Reading a nanobody interface with a DUF2470 protein

The target is a bacterial DUF2470 domain-containing protein: MAKKTLHTWEIDEIVQHMNEDHEDSLLLYARHHGGHTDAIEATLIDISQEACTLCIKALEGIKSVTIRLKRPVSDIKEAERGMVEMHFDALQGESFKSLERDLNAND

The starting binder is a 117-residue nanobody: QVQLQESGGGLVEAGGSLRLSCLGSGLTDTIFEMGWFRQAPGKEREFVASILNWFGSTNYADSVKGRFTISRDNAKNTVYLQMSSLKPEDTAVYYCAGATGRDFDVWGQGTQVTVSS

Co-folded model of the target and the binder:
């Protein structure tokens, strides 16, 4: 059976939800996975089977960044799991022990 | 801190149905995934079902697929496990669990489910 790809309505829902409720996660993706430690804002523009595209704002300007997903995603369930995993990977990789404590214990 | 309290356990005939509830209190916004686990006497605790808090994606153990449904009501901070077509093999203490990180690290006290043959 052929593998499905994300439908337009799935992409729209993922993009809307991440931008509305998970701006902190998008910033973590930009800084850790994208390597743009100077990013101060990030928004999700698009997601495909293998990558997501962020618009990031740094002090010196705005640019587009493509971040490869660790695993291909073909539906919202796979995308949700992957984006949650990327969130936690970014917390570990940035050595944010105090930030990780805040996220796990409060708020 | 987060606290979880299960309810809805009891004795039920094989083929019957039961709904478990898990009420969360405290800093529940820190939970990214809620799940149900079970442990029968003399056995290791095993995964039953989970639901992610971002988009509501679900996952089920093969032994319960098609019989159990996990759902949540964010307004009530409550996760449900609807169990149907129950078998004696489903007899166990059922635990609600929450993940505030990569692993389930918050646990309820458990509720007994007993399925008579």
């Amino acid at each position: 059976m052929a593998k499905k790809t994300l439908h337009t309505w799935e992409i729209d829902e993922i993009v809307q939800h991440m931008n509305e409720d998970h701006e902190d996660s998008l910033l973590l993706y930009a800084r850790h996975h994208g390597g743009h430690t100077d990013a101060i804002e990030a928004t999700l523009i698009d997601i495909s089977q293998e990558a997501c595209t962020l618009c990031i704002k740094a002090l010196e300007g705005i640019k587009s960044v493509t971040i490869r997903l660790k695993r291909p995603v073909s539906d919202i369930k796979e995308a949700e799991r992957g984006m949650v995993e990327m969130h936690f990977d970014a917390l570990q990789g940035e050595s944010f022990k105090s930030l990780e404590r805040d996220l796990n214990a409060n708020d | 801190q987060v606290q979880l309290q299960e309810s809805g356990g009891g004795l039920v005939e094989a083929g019957g149905s039961l709904r478990l509830s898990c009420l969360g209190s405290g800093l529940t916004d820190t939970i990214f995934e809620m799940g149900w686990f079970r442990q029968a006497p003399g056995k290791e605790r095993e995964f039953v079902a989970s639901i992610l808090n971002w988009f509501g994606s679900t996952n089920y153990a093969d032994s319960v697929k098609g019989r159990f449904t996990i759902s949540r009501d964010n307004a009530k901070n409550t996760v449900y496990l609807q169990m149907s077509s129950l078998k004696p093999e489903d007899t166990a203490v059922y635990y609600c669990a929450g993940a505030t990180g990569r692993d389930f690290d918050v646990w309820g006290q458990g509720t007994q489910v007993t399925v008579s043959s």

The site is mostly helical. The binder's CDR2 loop meets a largely hydrophobic patch around target Ile14, Met18 and Val84, beside the charged Lys77, Glu80 and Arg81, while CDR1 and CDR3 reach target Phe88. Numbering runs sequentially along each chain, not by an antibody scheme. Every structure and binding outcome here is predicted rather than measured. Mutations are always in the binder, and each mutant is compared with the parent sequence, the best design so far.

We begin with p.Leu52Phe/p.Ser57Leu. Leu52 rests against target Glu80 and Arg81, and Ser57 hydrogen-bonds to that glutamate. If we introduce this pair, we predict looser binding. No reliable pose emerges, though added bulk and the lost hydroxyl are plausible causes.

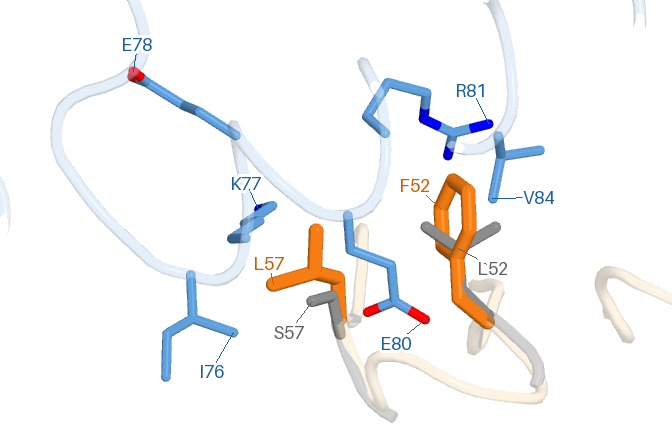
p.Leu52Phe/p.Ser57Leu overlaid on the parent pose near target Lys77, Glu80 and Arg81, with old side chains gray, new ones orange and target residues blue. Throughout, dashed lines are the polar contacts of just the one model drawn; some don't hold up in repeat predictions, and the text doesn't count them.

In p.Thr30Arg/p.Gly56Arg, the outgoing threonine grazes target Asn106 and the glycine backbone bonds to target Glu80. The predicted effect is a tighter hold. Arg30 lies against target Phe88, while Arg56 finds no stable partner. The pose shifts, moving binder Phe32 onto target Glu80 and Arg81 and pairing binder Glu33 with target Lys77. Arginine suits an aromatic neighbour, which may help. Both mutations enter the parent sequence.

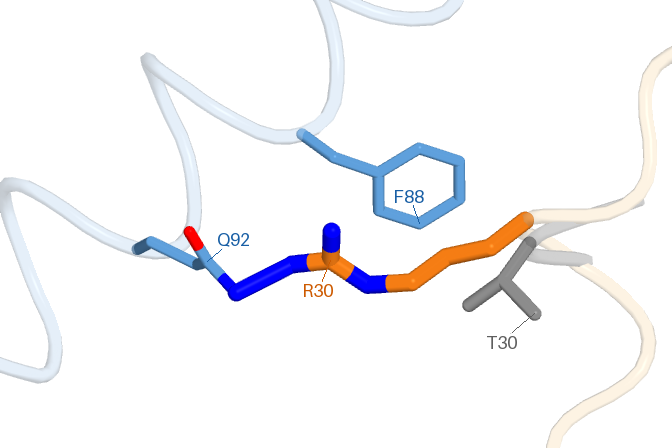
p.Thr30Arg near target Phe88 and Gln92, with the old binder overlaid on the new pose.

Next is p.Phe32Trp/p.Leu52Phe. Phe32 now touches target Lys77, Glu80, Arg81 and Val84, and Leu52 touches target Ile76, Lys77 and Glu80. Predicted affinity worsens sharply. The model cannot place the binder confidently; perhaps two larger rings crowd the same helix.

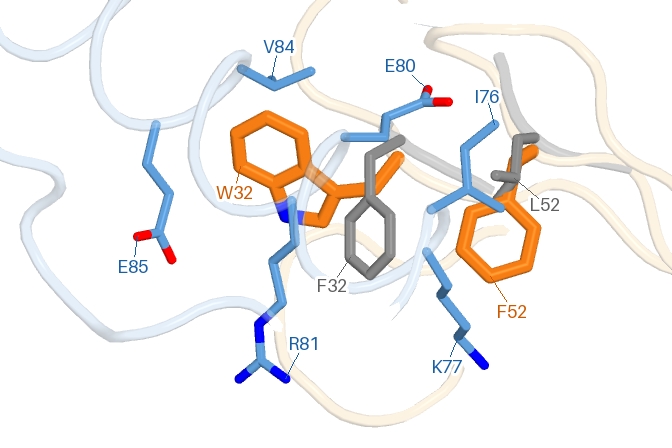
p.Phe32Trp/p.Leu52Phe overlaid on the parent pose near target Lys77, Glu80, Arg81 and Val84.

The mutant p.Leu52Pro/p.Phe55Arg changes that leucine along with Phe55, which nestles among target Ile14, His17, Met18, Ile76, Ala79 and Glu80. We'd expect much weaker binding than the parent's. The pose is unresolved, but proline could distort the loop, and a charge probably suits this greasy pocket poorly.

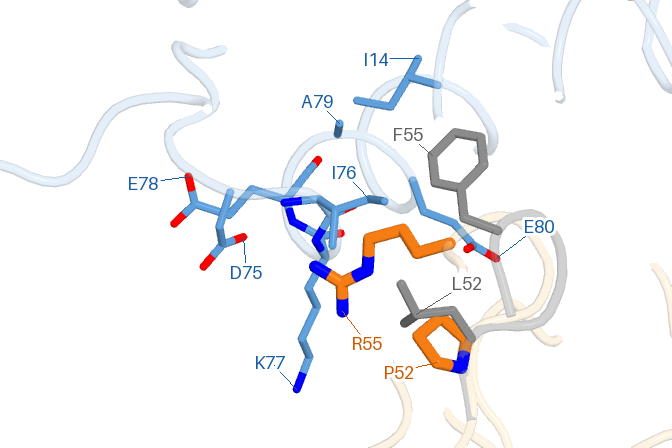
p.Leu52Pro/p.Phe55Arg overlaid on the parent pose near target Ile14, Ile76 and Glu80.

Consider p.Asn53Lys/p.Trp54Met. Both original residues bond to target Glu80 through their backbones, and Trp54 also spans target Met18, His22, Met83, Val84 and His87. The pair is expected to weaken the complex greatly. No dependable pose remains; methionine presumably cannot cover the surface the indole ring does.

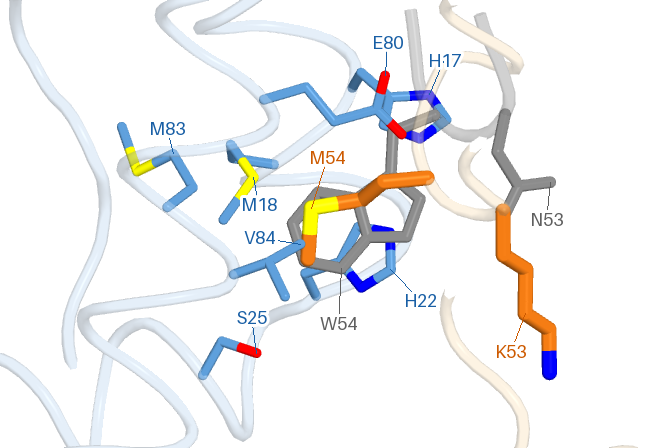
p.Asn53Lys/p.Trp54Met near target Met18, His22, Glu80 and Met83.

With p.Phe55Trp/p.Gly101Thr, we alter the pocket phenylalanine and a CDR3 glycine that brushes target Arg81. What we see in the model is far looser binding. The binder's placement is uncertain. Tryptophan may overfill the pocket, or threonine may restrict CDR3.

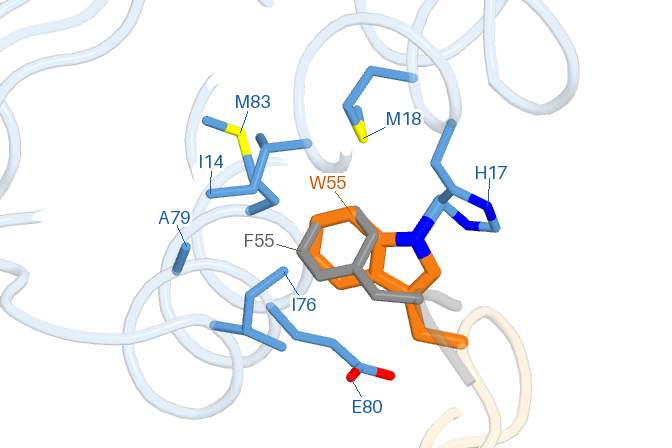
p.Phe55Trp near target Ile14, His17, Met18 and Ile76.

The pair p.Phe32Val/p.Leu52Ile replaces two residues that lean on target Lys77 and Glu80. The computed hold is much looser. Without a trustworthy pose, we can only suspect that these side chains, branched close to the backbone, fit the helix badly.

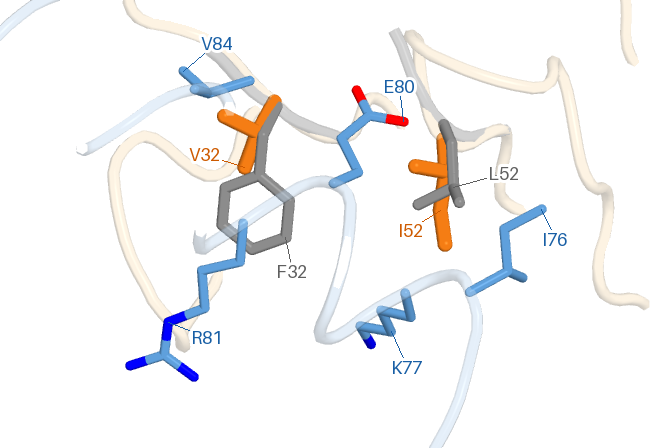
p.Phe32Val/p.Leu52Ile overlaid on the parent pose near target Ile76, Lys77, Glu80 and Val84.

In p.Phe32His/p.Asn59Tyr, the same phenylalanine changes together with an asparagine that has no lasting target contact. Predicted affinity improves. His32 keeps target Glu80, Arg81 and Val84, while Tyr59 reaches target Lys77. A compact polar ring may suit the charged surroundings, and tyrosine offers lysine a flat face to lie on. Both are carried forward.

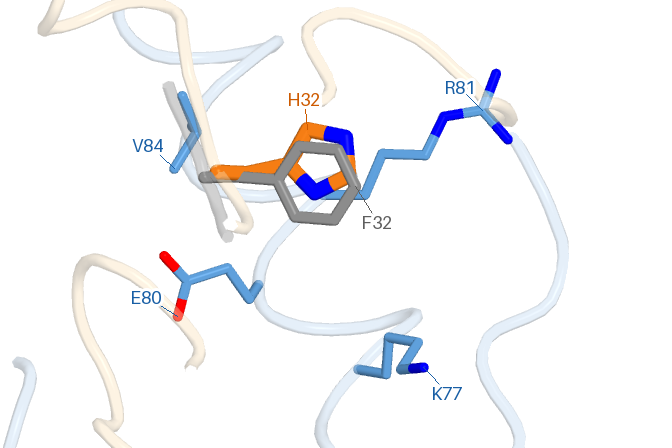
p.Phe32His near target Lys77, Glu80, Arg81 and Val84.

Now take p.Arg30Leu/p.Arg56Tyr. Arg30 touches target Phe88 and hydrogen-bonds to its backbone; Arg56 has no regular partner. We'd expect weaker binding than the parent's. Leu30 preserves the packing but cannot make the hydrogen bond, a possible cause, and Tyr56 gains nothing stable.

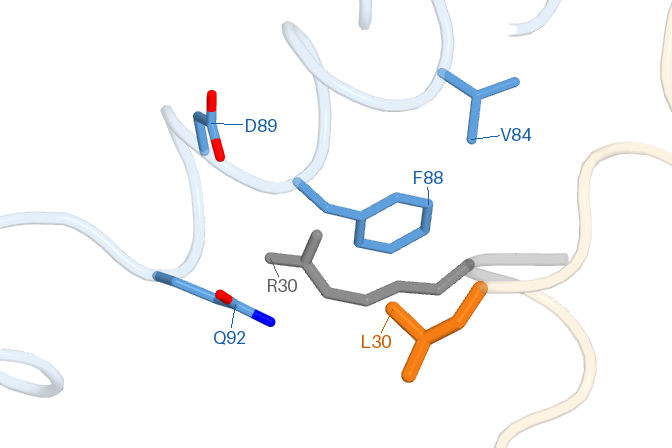
p.Arg30Leu near target Val84, Phe88 and Asp89.

The mutant p.Asp29Lys/p.Phe55Tyr changes an aspartate resting on target Phe88, plus the pocket phenylalanine. It is expected to weaken the complex substantially. Lys29 only skims target Val84 and Phe88, and binder Trp54 loses target His87. Tyr55 keeps the pocket contacts, so these alone don't explain the drop; burying its hydroxyl may be costly.

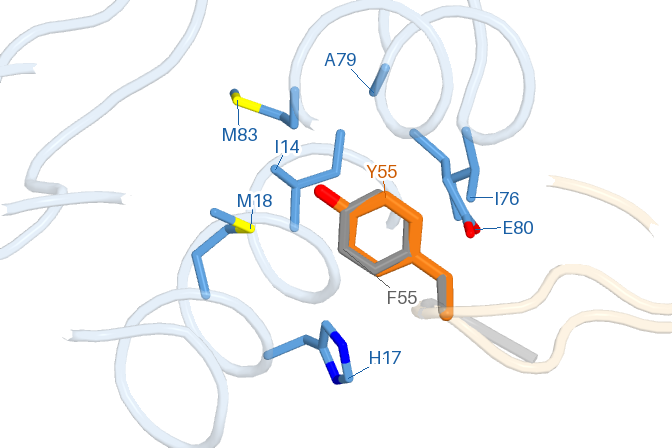
p.Phe55Tyr near target Ile14, His17, Met18 and Ile76.

In p.His32Glu/p.Trp54Leu, we replace the histidine against target Glu80, Arg81 and Val84 and the tryptophan stretching from target His17 to His87. We predict far looser binding. In a shifted pose, Glu32 forms a salt bridge with target Arg81 but sits near the like-charged Asp89. Leu54 retains only target His87, and that lost coverage probably matters.

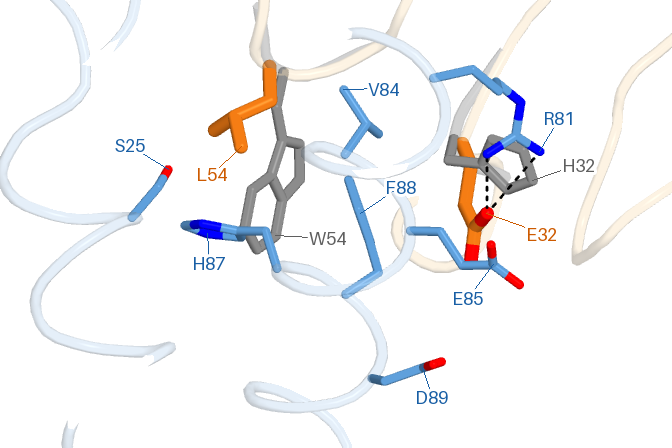
p.His32Glu/p.Trp54Leu near target Arg81, His87 and Asp89, with the old binder overlaid on the new pose.

Then comes p.Leu52Thr/p.Arg56Tyr, exchanging the leucine on target Ile76, Lys77 and Glu80 and the unpartnered arginine. The modelled hold is much looser. Thr52 hydrogen-bonds to target Glu80 but loses the other two, and Tyr56 scarcely reaches that glutamate. Binder Asp29 and Arg30 slip off target Phe88. The new bond apparently cannot repay the lost packing.

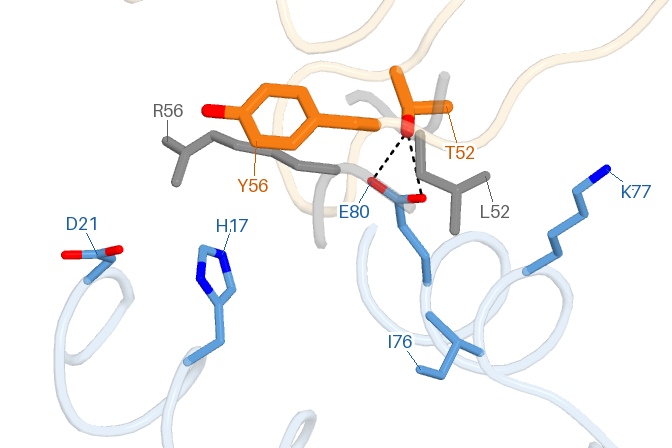
p.Leu52Thr/p.Arg56Tyr near target Ile76, Lys77 and Glu80.

The pair p.Arg30Lys/p.Phe55Ile revisits the arginine bonded to target Phe88 and the pocket phenylalanine. Predicted affinity falls steeply. Lys30 still touches target Phe88 but lacks the hydrogen bond, while Ile55 misses target Met18 and Ala79, suggesting an underfilled pocket.

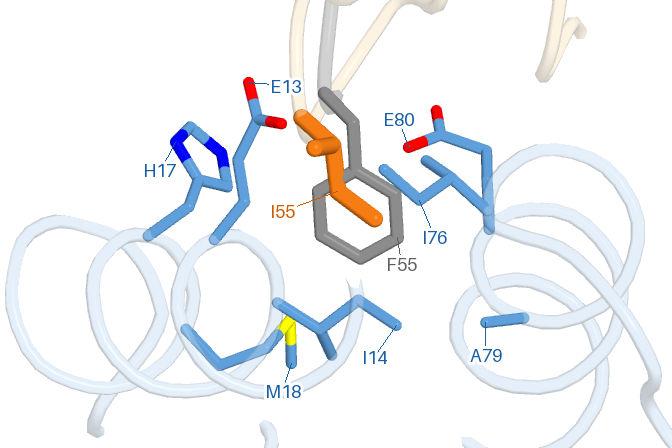
p.Phe55Ile near target Ile14, Met18, Ile76 and Ala79.

In p.Leu52Met/p.Asn53Tyr, the leucine on target Ile76, Lys77 and Glu80 changes alongside the asparagine whose backbone bonds to that glutamate. We'd expect stronger binding than the parent's. Met52 lies across target Glu80, Arg81 and Val84, while Tyr53 makes little contact. The pose shifts: binder His32 replaces Asp29 and Arg30 on target Phe88, and binder Glu33 pairs with target Arg81. Flexible, unbranched methionine may follow the helix more closely. This mutant becomes the parent sequence.

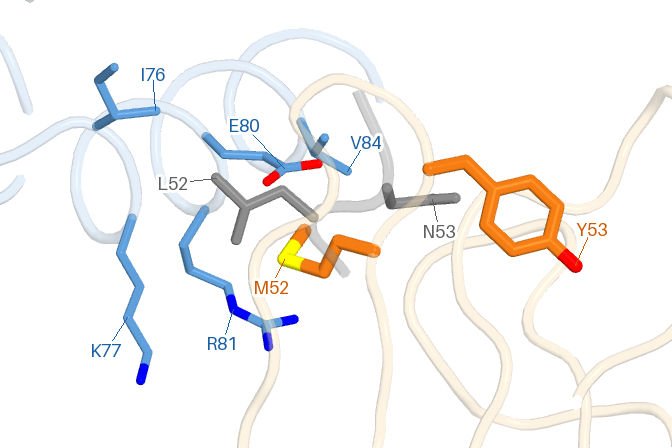
p.Leu52Met/p.Asn53Tyr near target Glu80, Arg81 and Val84.

The mutant p.Met52Leu/p.Tyr59Asn removes that methionine and the tyrosine now touching target Lys77 and Arg81. It is expected to weaken the complex greatly. Leu52 returns to its earlier contacts, Asn59 has no steady partner, and the Glu33 bridge to target Arg81 disappears. Tyr53 is still present, so Met52, Tyr59 or both probably support the parent's pose.

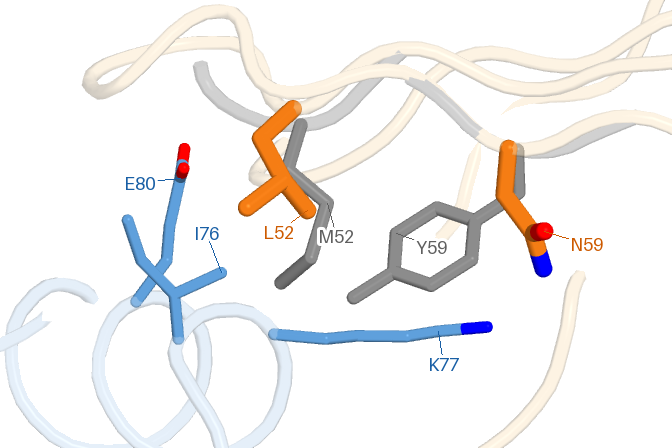
p.Met52Leu/p.Tyr59Asn near target Ile76, Lys77 and Glu80, with the old binder overlaid on the new pose.

With p.Trp54Leu/p.Ser57Ile, we replace the broadly packed tryptophan and the serine that touches target Lys77 and bonds to Glu80. We predict far looser binding. The binder adopts a different pose, in which Leu54 loses target His17 and His87, and Ile57 moves to target His17 and Ile76. Losing both the large ring and the hydroxyl likely unseats the loop.

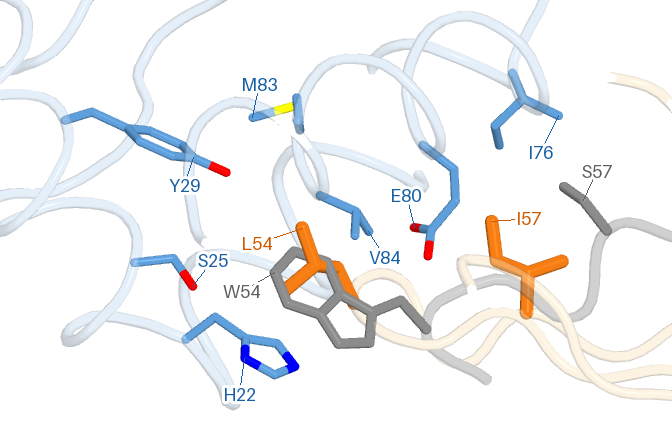
p.Trp54Leu/p.Ser57Ile near target His22, Ile76, Glu80 and Met83.

The best design overall carries p.Thr30Arg/p.Phe32His/p.Leu52Met/p.Asn53Tyr/p.Gly56Arg/p.Asn59Tyr. It has a confidently modelled interface and is predicted to bind far better than the start: QVQLQESGGGLVEAGGSLRLSCLGSGLTDRIHEMGWFRQAPGKEREFVASIMYWFRSTYYADSVKGRFTISRDNAKNTVYLQMSSLKPEDTAVYYCAGATGRDFDVWGQGTQVTVSS

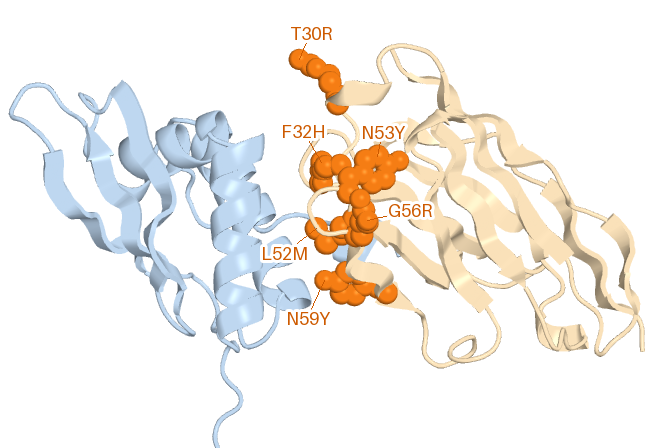
The final complex, with the target pale blue, the binder pale orange and side chains that differ from the start as orange spheres.

The predictions favor a binder anchored by CDR2, with Trp54 spread over target Met18, His22, Met83, Val84 and His87, and Phe55 in the pocket by target Ile14 and Ile76. Target Glu80 wants hydrogen bonds, supplied by the loop backbone and Ser57. Around this core, the models prefer flexible Met52 along the helix, aromatic Tyr59 against target Lys77 and Arg81, and compact His32 by target Val84 and Phe88. Binder Glu33 and Arg102 answer the charges of target Arg81 and Asp89.

The predictions disfavor shrinking Trp54, replacing Phe55, losing the Ser57 hydroxyl, and putting rings or beta-branched residues at binder position 52. Because mutations always come in pairs here, each single-position preference remains an inference.